A phenylalanine on one of the target's strands, touched by both CDR1 and CDR2 of the starting nanobody, is the landmark of this site. The target is a DUF1934 domain-containing protein from Lactococcus termiticola, or possibly one domain of it, and the binder is a 122-residue VHH.

Target sequence: MLDSKEEELIHNEFDGTFKKLSQGSALNYVNEEGEKVLLKFDESGLSMSRYTAEGALVMRFNRDLETQMKFPGLGPLELLTDQYHLDEARGLLSVHYRLAQKGQAFSSYQLNIHWGEQNV

Starting nanobody: QVQLQESGGGLVQAGGSLRLSCAASGTISSIDIMGWYRQAPGKEREFVATILSNGNTNYADSVKGRFTISRDNAKNTVYLQMNSLKPEDTAVYYCAVINFRDTRGTLPDAYWGQGTQVTVSS

Predicted complex (target, then binder):
């Protein structure tokens, strides 16, 4: 995980594993809280799953379709993917998205993910 | 990081009112969602109300029409005005900040206050 918010640059590095799948790719790592995080992605979208003691929290992004997420106590939030750029050969995935509620955007973000073979 | 300080809890008779406050401080100033959750003894923590950075609000059905959430962006402070209180509103009330950025390798990320006790006597 490199950037999680368009207005601020946040840089995080984790040791993880990369695996090609029959459709797309997967990245696994353990976050600072000790929780497993799974990224699944292909040319059309990204699914991010965080496995907590209380269950899985999932965000989905799709280049062509609006997706939704739920957070406890919130109604559905719309995830609007404005840009989705995958360069798997270079290990780069860039997602620009907005969060909206009932069609009204309230935040925007840029998420940049870089991965490579273990040596650093 | 974000630190949350709640105030305003206490003991009140049914039908009364209380106003909770929660100030957020720290190095992160971009706060998209602020809210209140509560936990009664022997129950799971439940949603009460949220307010988004654009001013939109959401309420649990059990508090609609009685509770009002507001925020002061200049002070990074969220308020919960609780009117027409009932004994079933008795709980520890927690302030929350919810961000969708990955500051600690978690998405979404939530910060919680220590809680303030609200007790409604009949």
């Amino acid at each position: 995980m490199l950037d999680s918010k368009e207005e601020e640059l946040i840089h995080n590095e984790f040791d993880g594993t990369f695996k090609k799948l029959s459709q797309g790719s997967a990245l696994n790592y353990v976050n600072e809280e000790g929780e497993k995080v799974l990224l699944k992605f292909d040319e059309s979208g990204l699914s991010m799953s965080r496995y907590t003691a209380e269950g899985a929290l999932v965000m989905r992004f799709n280049r062509d379709l609006e997706t939704q997420m739920k957070f406890p106590g919130l109604g559905p939030l719309e995830l609007l993917t404005d840009q989705y750029h995958l360069d798997e050969a270079r290990g780069l995935l860039s997602v620009h998205y907005r969060l909206a509620q009932k069609g009204q955007a309230f935040s925007s973000y840029q998420l940049n993910i870089h991965w490579g073979e273990q040596n650093v | 990081q974000v630190q949350l300080q709640e105030s305003g809890g206490g003991l009140v008779q049914a039908g009364g009112s209380l106003r909770l406050s929660c100030a957020a401080s720290g190095t992160i100033s971009s706060i998209d969602i602020m809210g209140w959750y509560r936990q009664a003894p022997g129950k799971e923590r439940e949603f009460v109300a949220t307010i988004l950075s654009n001013g939109n609000t959401n309420y649990a059905d059990s508090v609609k029409g009685r509770f009002t959430i507001s925020r002061d962006n200049a002070k990074n402070t969220v308020y919960l005005q609780m009117n027409s209180l009932k004994p079933e509103d008795t709980a520890v009330y927690y302030c929350a900040v919810i961000n969708f950025r990955d500051t600690r390798g978690t998405l979404p990320d939530a910060y919680w206050g220590q809680g303030t006790q609200v007790t409604v006597s009949s």

The structures are computed, and every effect on binding comes from calculation, not experiment. Numbering is sequential along each chain, with no antibody scheme, and all mutations are in the binder.

The landmark is target Phe106. Nearby, the binder's CDR2 hydrogen-bonds to target Gln101 and Gln104, its framework meets the target loop from Pro72 to Gly73, and its CDR3 lies across strands rich in methionine and leucine. The starting design is the first running best.

The first candidate is p.Asp102Leu in CDR3, where the aspartate hydrogen-bonds through its backbone to target Ser4 and Asn12. The modelled interface improves, and this becomes the running best. The leucine nestles among target Met48, Met59, Phe61 and Tyr97, with a backbone hydrogen bond to Tyr97. A nonpolar side chain can probably settle in this greasy pocket, where burying a carboxylate would be costly.

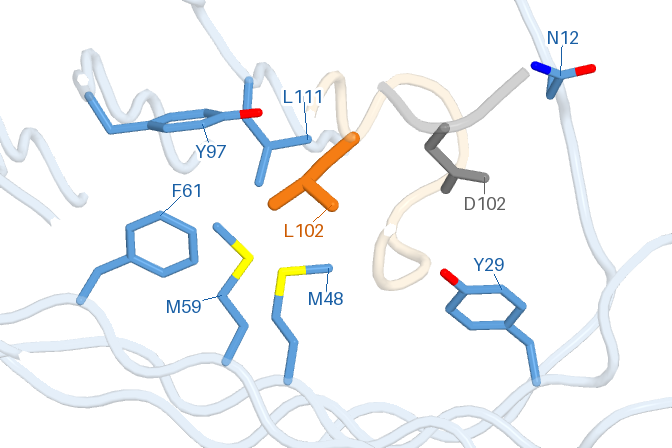
The p.Asp102Leu site with target Met48, Met59, Phe61 and Tyr97, showing the old side chain in gray, the new one in orange and target residues in blue. In every panel, a dashed line is a polar contact in that particular model; some don't hold up in repeat predictions, and the text doesn't count them.

In CDR1, p.Ser29Thr and p.Ser30Gly come together. Binder Ser29 grazes target Glu8, and binder Ser30 hydrogen-bonds to target Tyr109. Predicted affinity is essentially unchanged, and neither mutation is kept. The threonine finds no steady partner and the glycine only brushes the tyrosine, which suggests that the serine's hydrogen bond is dispensable.

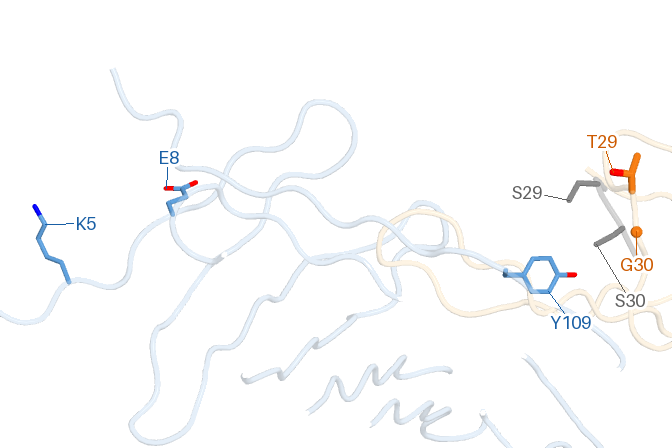
The p.Ser29Thr and p.Ser30Gly sites with target Lys5, Glu8 and Tyr109.

The mutation p.Arg101Tyr replaces a CDR3 arginine that leans against target Tyr109. It is expected to reduce affinity and is dropped. The new ring keeps that contact, but backbone hydrogen bonds from binder Leu102 to target Tyr97 and from binder Gly105 to target Tyr29 disappear. The tyrosine may unsettle the loop, at a cost that new CDR1 bonds to target Lys5 and Ser107 do not repay.

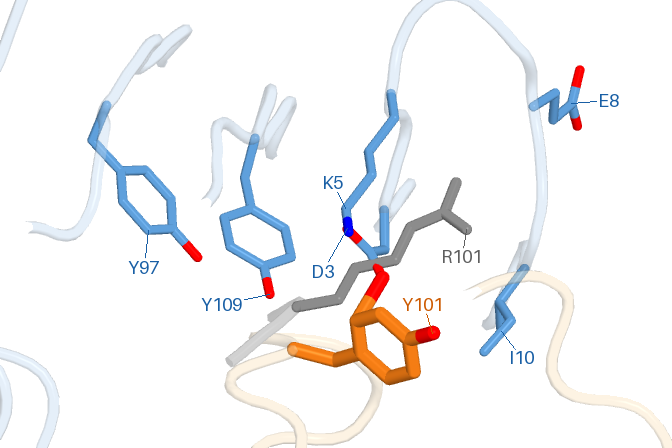
The p.Arg101Tyr site with target Asp3, Glu8, Ile10 and Tyr109.

Another candidate pairs p.Phe100Tyr with p.Leu102Ser in CDR3. Binder Phe100 sits against target Met69, Leu77, Leu99 and Phe106, with a backbone bond to Tyr97, while binder Leu102 occupies the neighbouring pocket. The modelled interface deteriorates, so the running best stands. The tyrosine loses target Phe106 and Tyr97, and the serine makes no lasting contact. Both mutations bring hydroxyl groups to nonpolar surroundings, a plausible penalty, though their shares cannot be separated.

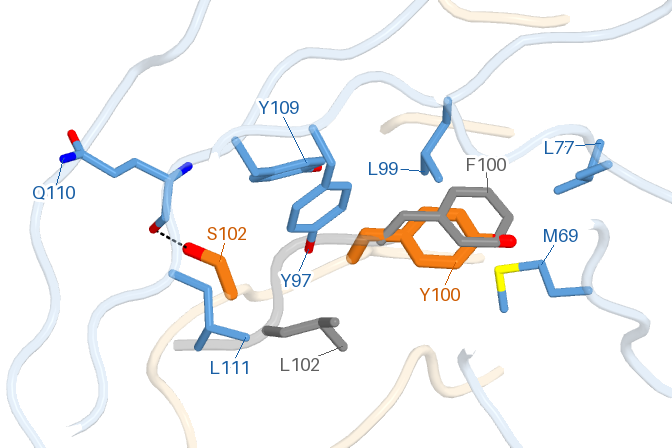
The p.Phe100Tyr and p.Leu102Ser sites with target Met69, Leu77, Tyr97 and Leu99.

In CDR2, p.Thr50Ala shortens a side chain resting on target Leu74. The change is expected to enhance affinity and joins the running best. The alanine hardly reaches that leucine, but binder Phe47, in the framework, now lies against it. Trimming the threonine may make room for a better hydrophobic partner.

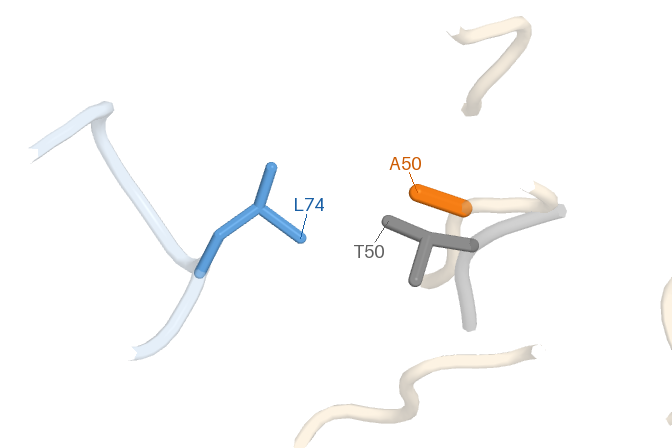
The p.Thr50Ala site with target Leu74.

Next, p.Asn99Thr and p.Asp109Tyr alter CDR3 together. Binder Asn99 skims target Tyr109, and binder Asp109 forms a salt bridge with target Arg50. With both in place the modelled interface improves, and the pair is carried forward. The threonine stays marginal, while the new tyrosine covers target Leu57, Met69 and Phe71. Nonpolar burial may outweigh the lost salt bridge, but neither mutation is tested alone, so the credit belongs to the pair.

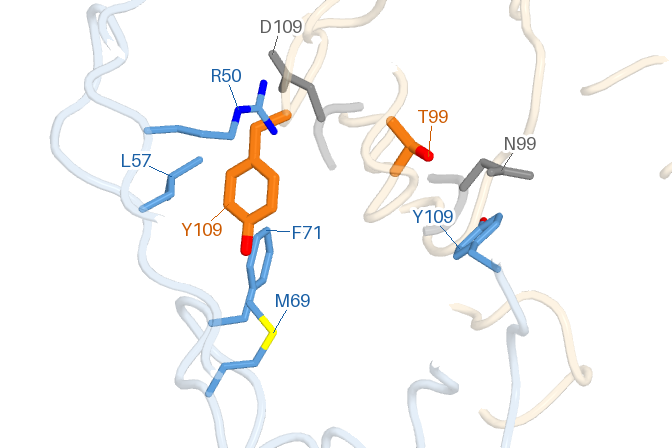
The p.Asn99Thr and p.Asp109Tyr sites with target Arg50, Leu57, Met69, Phe71 and Tyr109.

With p.Arg104Trp, an indole replaces a CDR3 arginine in only glancing contact with target Leu2, Asn12, Phe14 and Glu32. The modelled interface holds level, and the arginine stays. The tryptophan spreads over target Asn12, Phe14, Tyr29, Leu39 and Ile113, and the contacts do not explain why this brings no gain.

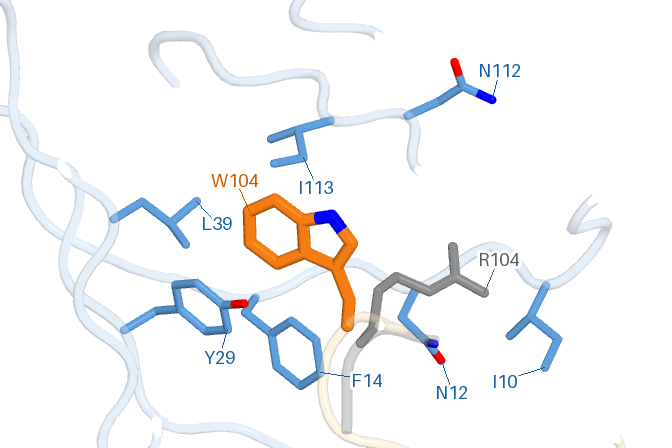
The p.Arg104Trp site with target Asn12, Phe14, Tyr29, Leu39 and Ile113.

Beside it in CDR3, p.Gly105Tyr adds a side chain where glycine just brushes target Asn31. No appreciable change in affinity is expected, and the candidate is set aside. The ring only skirts target Glu13, Phe14 and Glu32, and binder Leu107 loses a backbone bond to target Arg50. The added bulk appears to find no pocket to fill.

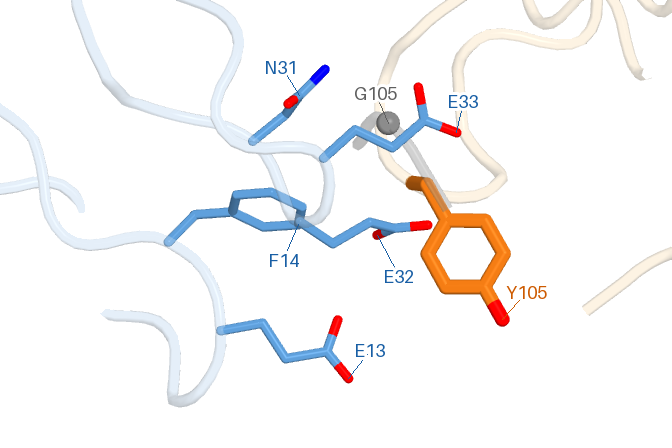
The p.Gly105Tyr site with target Glu13, Phe14, Asn31 and Glu32.

The mutation p.Arg104Tyr returns to the arginine lying loosely by target Asn12, Phe14 and Glu32. The prediction is about the same, leaving the running best in place. The tyrosine rests against target Asn12 and Phe14, while binder Ser30 loses its bond to target Tyr109. Since arginine and both aromatics fare alike, this position seems tolerant.

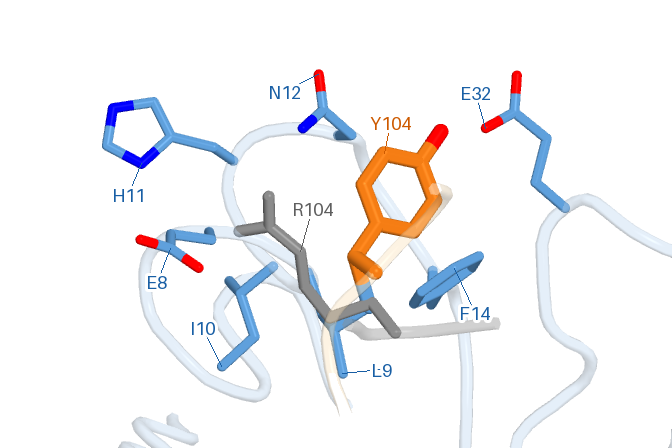
The p.Arg104Tyr site with target Ile10, Asn12, Phe14 and Glu32.

In p.Leu102Trp, a larger side chain replaces the leucine held by target Met48, Met59, Phe61, Tyr97 and Leu111. This is expected to enhance affinity, and it becomes the running best. The binder shifts its pose, and the tryptophan contacts target Tyr29, Met48 and Leu111 while hydrogen-bonding to Asn12. Binder Arg101 now reaches target Ile10, and binder Arg104 bonds backbone to backbone with target Glu32. The gain may owe as much to this reseating as to the indole itself.

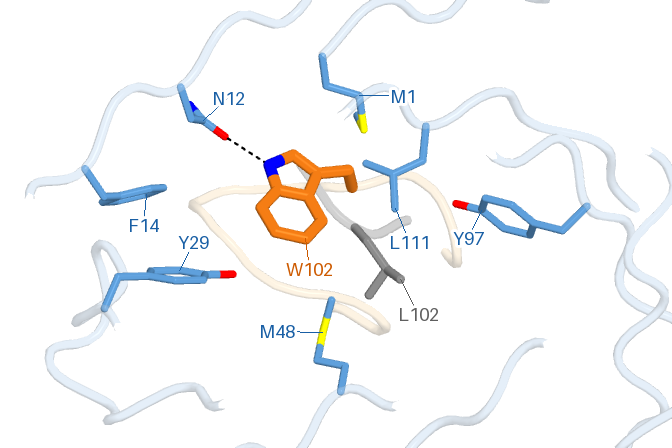
The p.Leu102Trp site with target Asn12, Tyr29, Met48 and Leu111.

Back in CDR2, p.Leu52Ser replaces a leucine pressed against target Gln101 and Phe106. The modelled interface deteriorates sharply, and the leucine is retained. The serine leaves the phenylalanine and scarcely meets the glutamine. Binder Phe100 also loses target Phe106, and hydrogen bonds from binder Asn56 to target Gln104 and from binder Thr106 to target Arg50 vanish. The leucine probably anchors a nonpolar cluster that holds both loops in position.

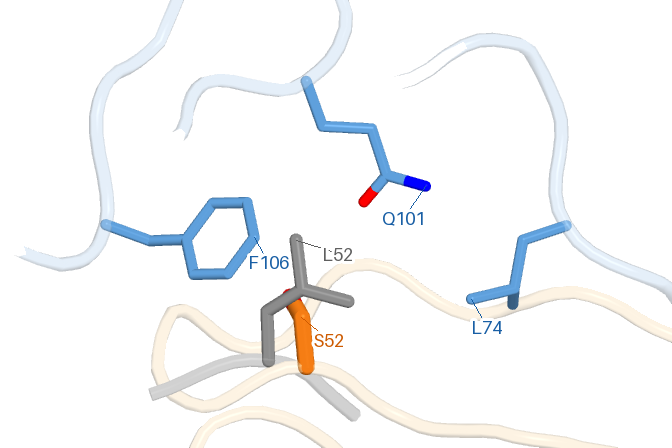
The p.Leu52Ser site with target Leu74, Gln101 and Phe106.

The CDR1 mutation p.Ser30Thr adds a methyl group to a serine now lying against target Tyr109. Expected affinity hardly moves, and the mutation is not adopted. The threonine makes only faint contact with the tyrosine, consistent with a peripheral position that contributes little.

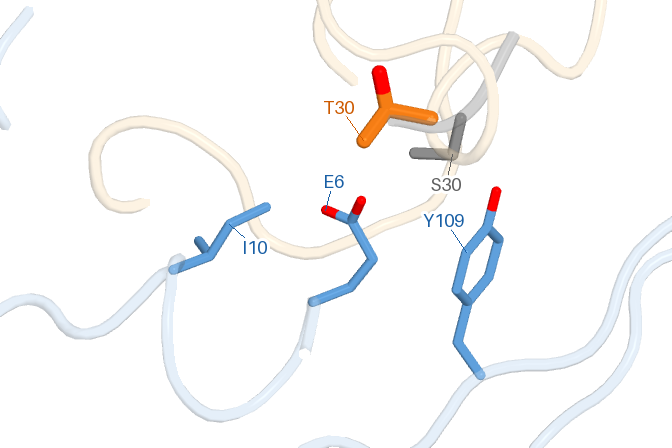
The p.Ser30Thr site with target Glu6, Ile10 and Tyr109.

At the base of CDR3, p.Ile98Gln changes a residue that rests on target Phe71. The candidate is expected to reduce affinity and goes no further. Glutamine still reaches the ring, but binder Arg104 loses its backbone bond to target Glu32 and its packing against Glu33. A flexible amide probably suits the aromatic surface less well than a branched hydrocarbon, and may support the loop less firmly.

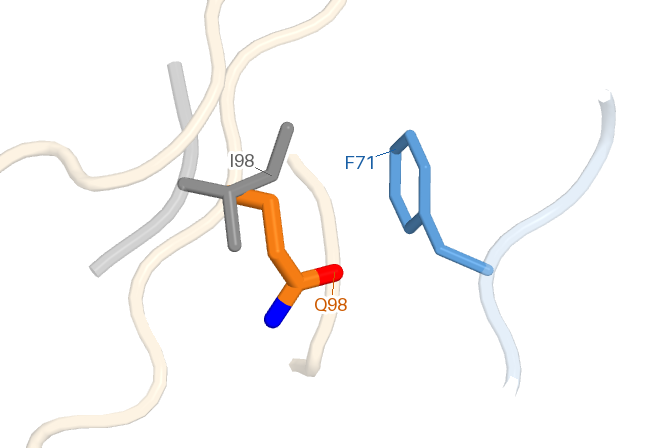
The p.Ile98Gln site with target Phe71.

The mutation p.Trp102Ile exchanges the indole that touches target Tyr29, Met48 and Leu111 and bonds to Asn12. The modelled interface is comparable, so tryptophan remains. Isoleucine contacts target Met48, Met59, Phe61 and Leu111 and bonds through its backbone to Tyr97, while binder Tyr37 and Ala110 gain target Phe71. The pocket apparently accepts different hydrophobic shapes, so size alone cannot explain tryptophan's advantage over leucine.

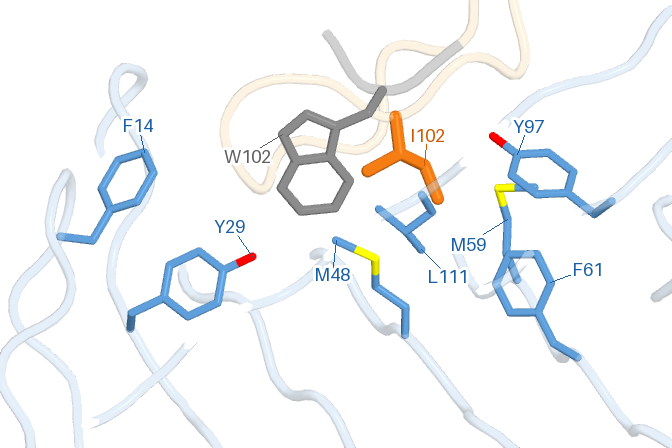
The p.Trp102Ile site with target Met48, Met59, Phe61, Tyr97 and Leu111.

With p.Ser30Ala, the CDR1 serine next to target Tyr109 loses its hydroxyl. The effect on predicted affinity is negligible, and the serine stays. Alanine touches the ring only lightly, and as with glycine and threonine, the weaker contact seems to cost nothing.

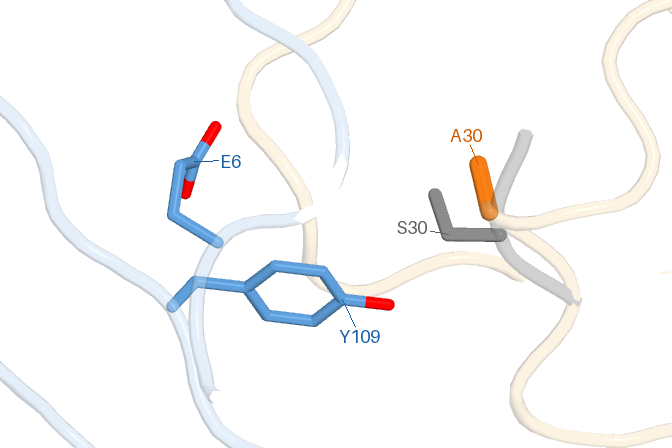
The p.Ser30Ala site with target Glu6 and Tyr109.

The CDR3 mutation p.Tyr109His replaces a binder tyrosine that, in the current pose, lies against target Glu33 and hydrogen-bonds to it. The modelled interface neither improves nor deteriorates, and the running best is unchanged. Histidine only grazes the glutamate, while binder Ser30 gains a bond to target Tyr109 and binder Arg104 a backbone bond to target Asn12. Either these compensate or the glutamate contact matters little.

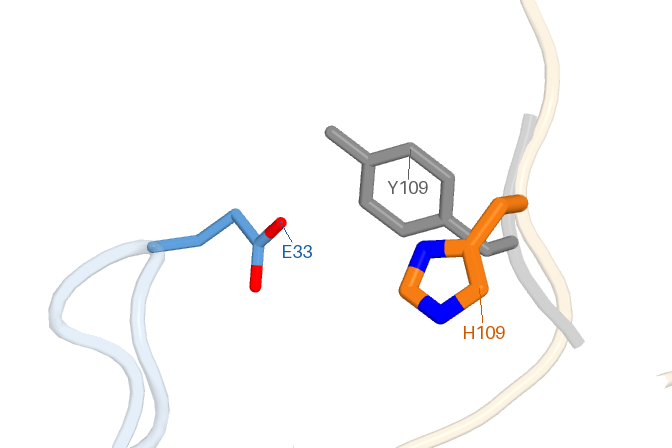
The p.Tyr109His site with target Glu33.

In CDR2, p.Asn58His alters a residue that touches target Leu74 and hydrogen-bonds to Gln101. Affinity is expected to fall, and the candidate is discarded. Histidine keeps both interactions, so its own contacts do not explain the result. Binder Ile33 gains target Phe71 and binder Leu52 gains target Leu74, but binder Phe100 loses target Phe106, hinting that the larger ring rearranges nearby packing.

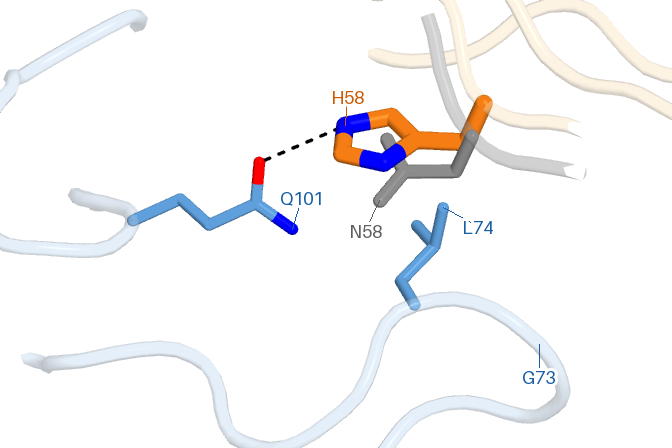
The p.Asn58His site with target Gly73, Leu74 and Gln101.

The mutation p.Leu107Asp puts a charge in CDR3 where leucine contacts target Met48, Met59 and Phe61. The modelled interface deteriorates, and the leucine is kept. Aspartate has no stable partner, and binder Trp102 loses target Asn12 and Tyr29, though it gains a backbone bond to Tyr97. The carboxylate probably prefers water to this nonpolar patch.

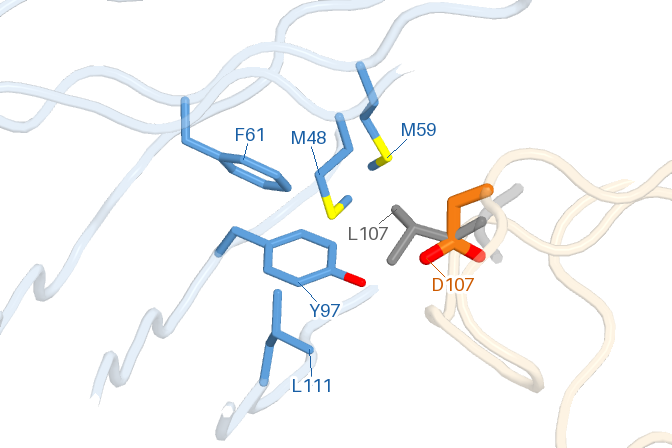
The p.Leu107Asp site with target Met48, Met59, Phe61, Tyr97 and Leu111.

The best design overall is the candidate that introduces Trp102. Relative to the start it carries p.Thr50Ala, p.Asn99Thr, p.Asp102Trp and p.Asp109Tyr. Its interface is modelled with confidence, and its predicted affinity is far above that of the starting design.

Final sequence: QVQLQESGGGLVQAGGSLRLSCAASGTISSIDIMGWYRQAPGKEREFVAAILSNGNTNYADSVKGRFTISRDNAKNTVYLQMNSLKPEDTAVYYCAVITFRWTRGTLPYAYWGQGTQVTVSS

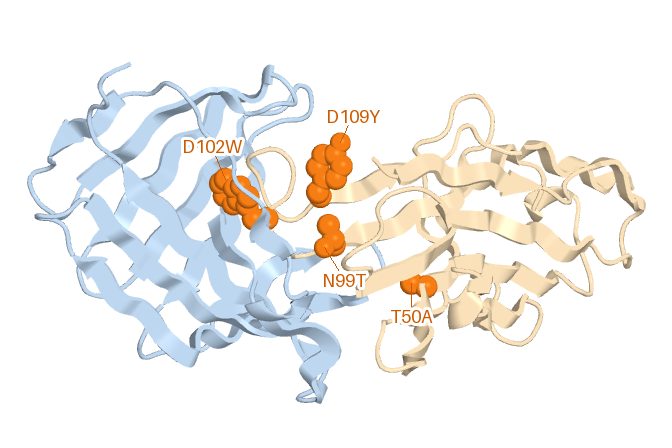
The whole final complex, with the target in pale blue, the binder in pale orange and the side chains that differ from the start as orange spheres.

For this target, the predictions favor hydrophobic side chains on the nonpolar strand surfaces. Binder position 102 wants tryptophan or isoleucine near target Met48 and Leu111, with binder Leu107 alongside on target Met48, Met59 and Phe61. Binder Leu52 should stay against target Phe106, since replacing it brings the largest predicted loss. Binder Ile98 suits target Phe71, and binder Phe100 fits among target Met69, Leu77, Leu99 and Phe106, although it is never varied alone.

Around this core, the models prefer a small alanine at binder position 50, asparagine at 58 for target Gln101, and arginine at 101 near target Asp3 and Tyr109. Threonine at binder position 99 and tyrosine at 109 are favored as a pair, with histidine also acceptable at 109. Binder positions 29, 30, 104 and 105 tolerate the substitutions tried without benefit. The changes to avoid, on these predictions, are polar or charged side chains at binder positions 52, 98, 102 and 107, histidine at 58 and tyrosine at 101.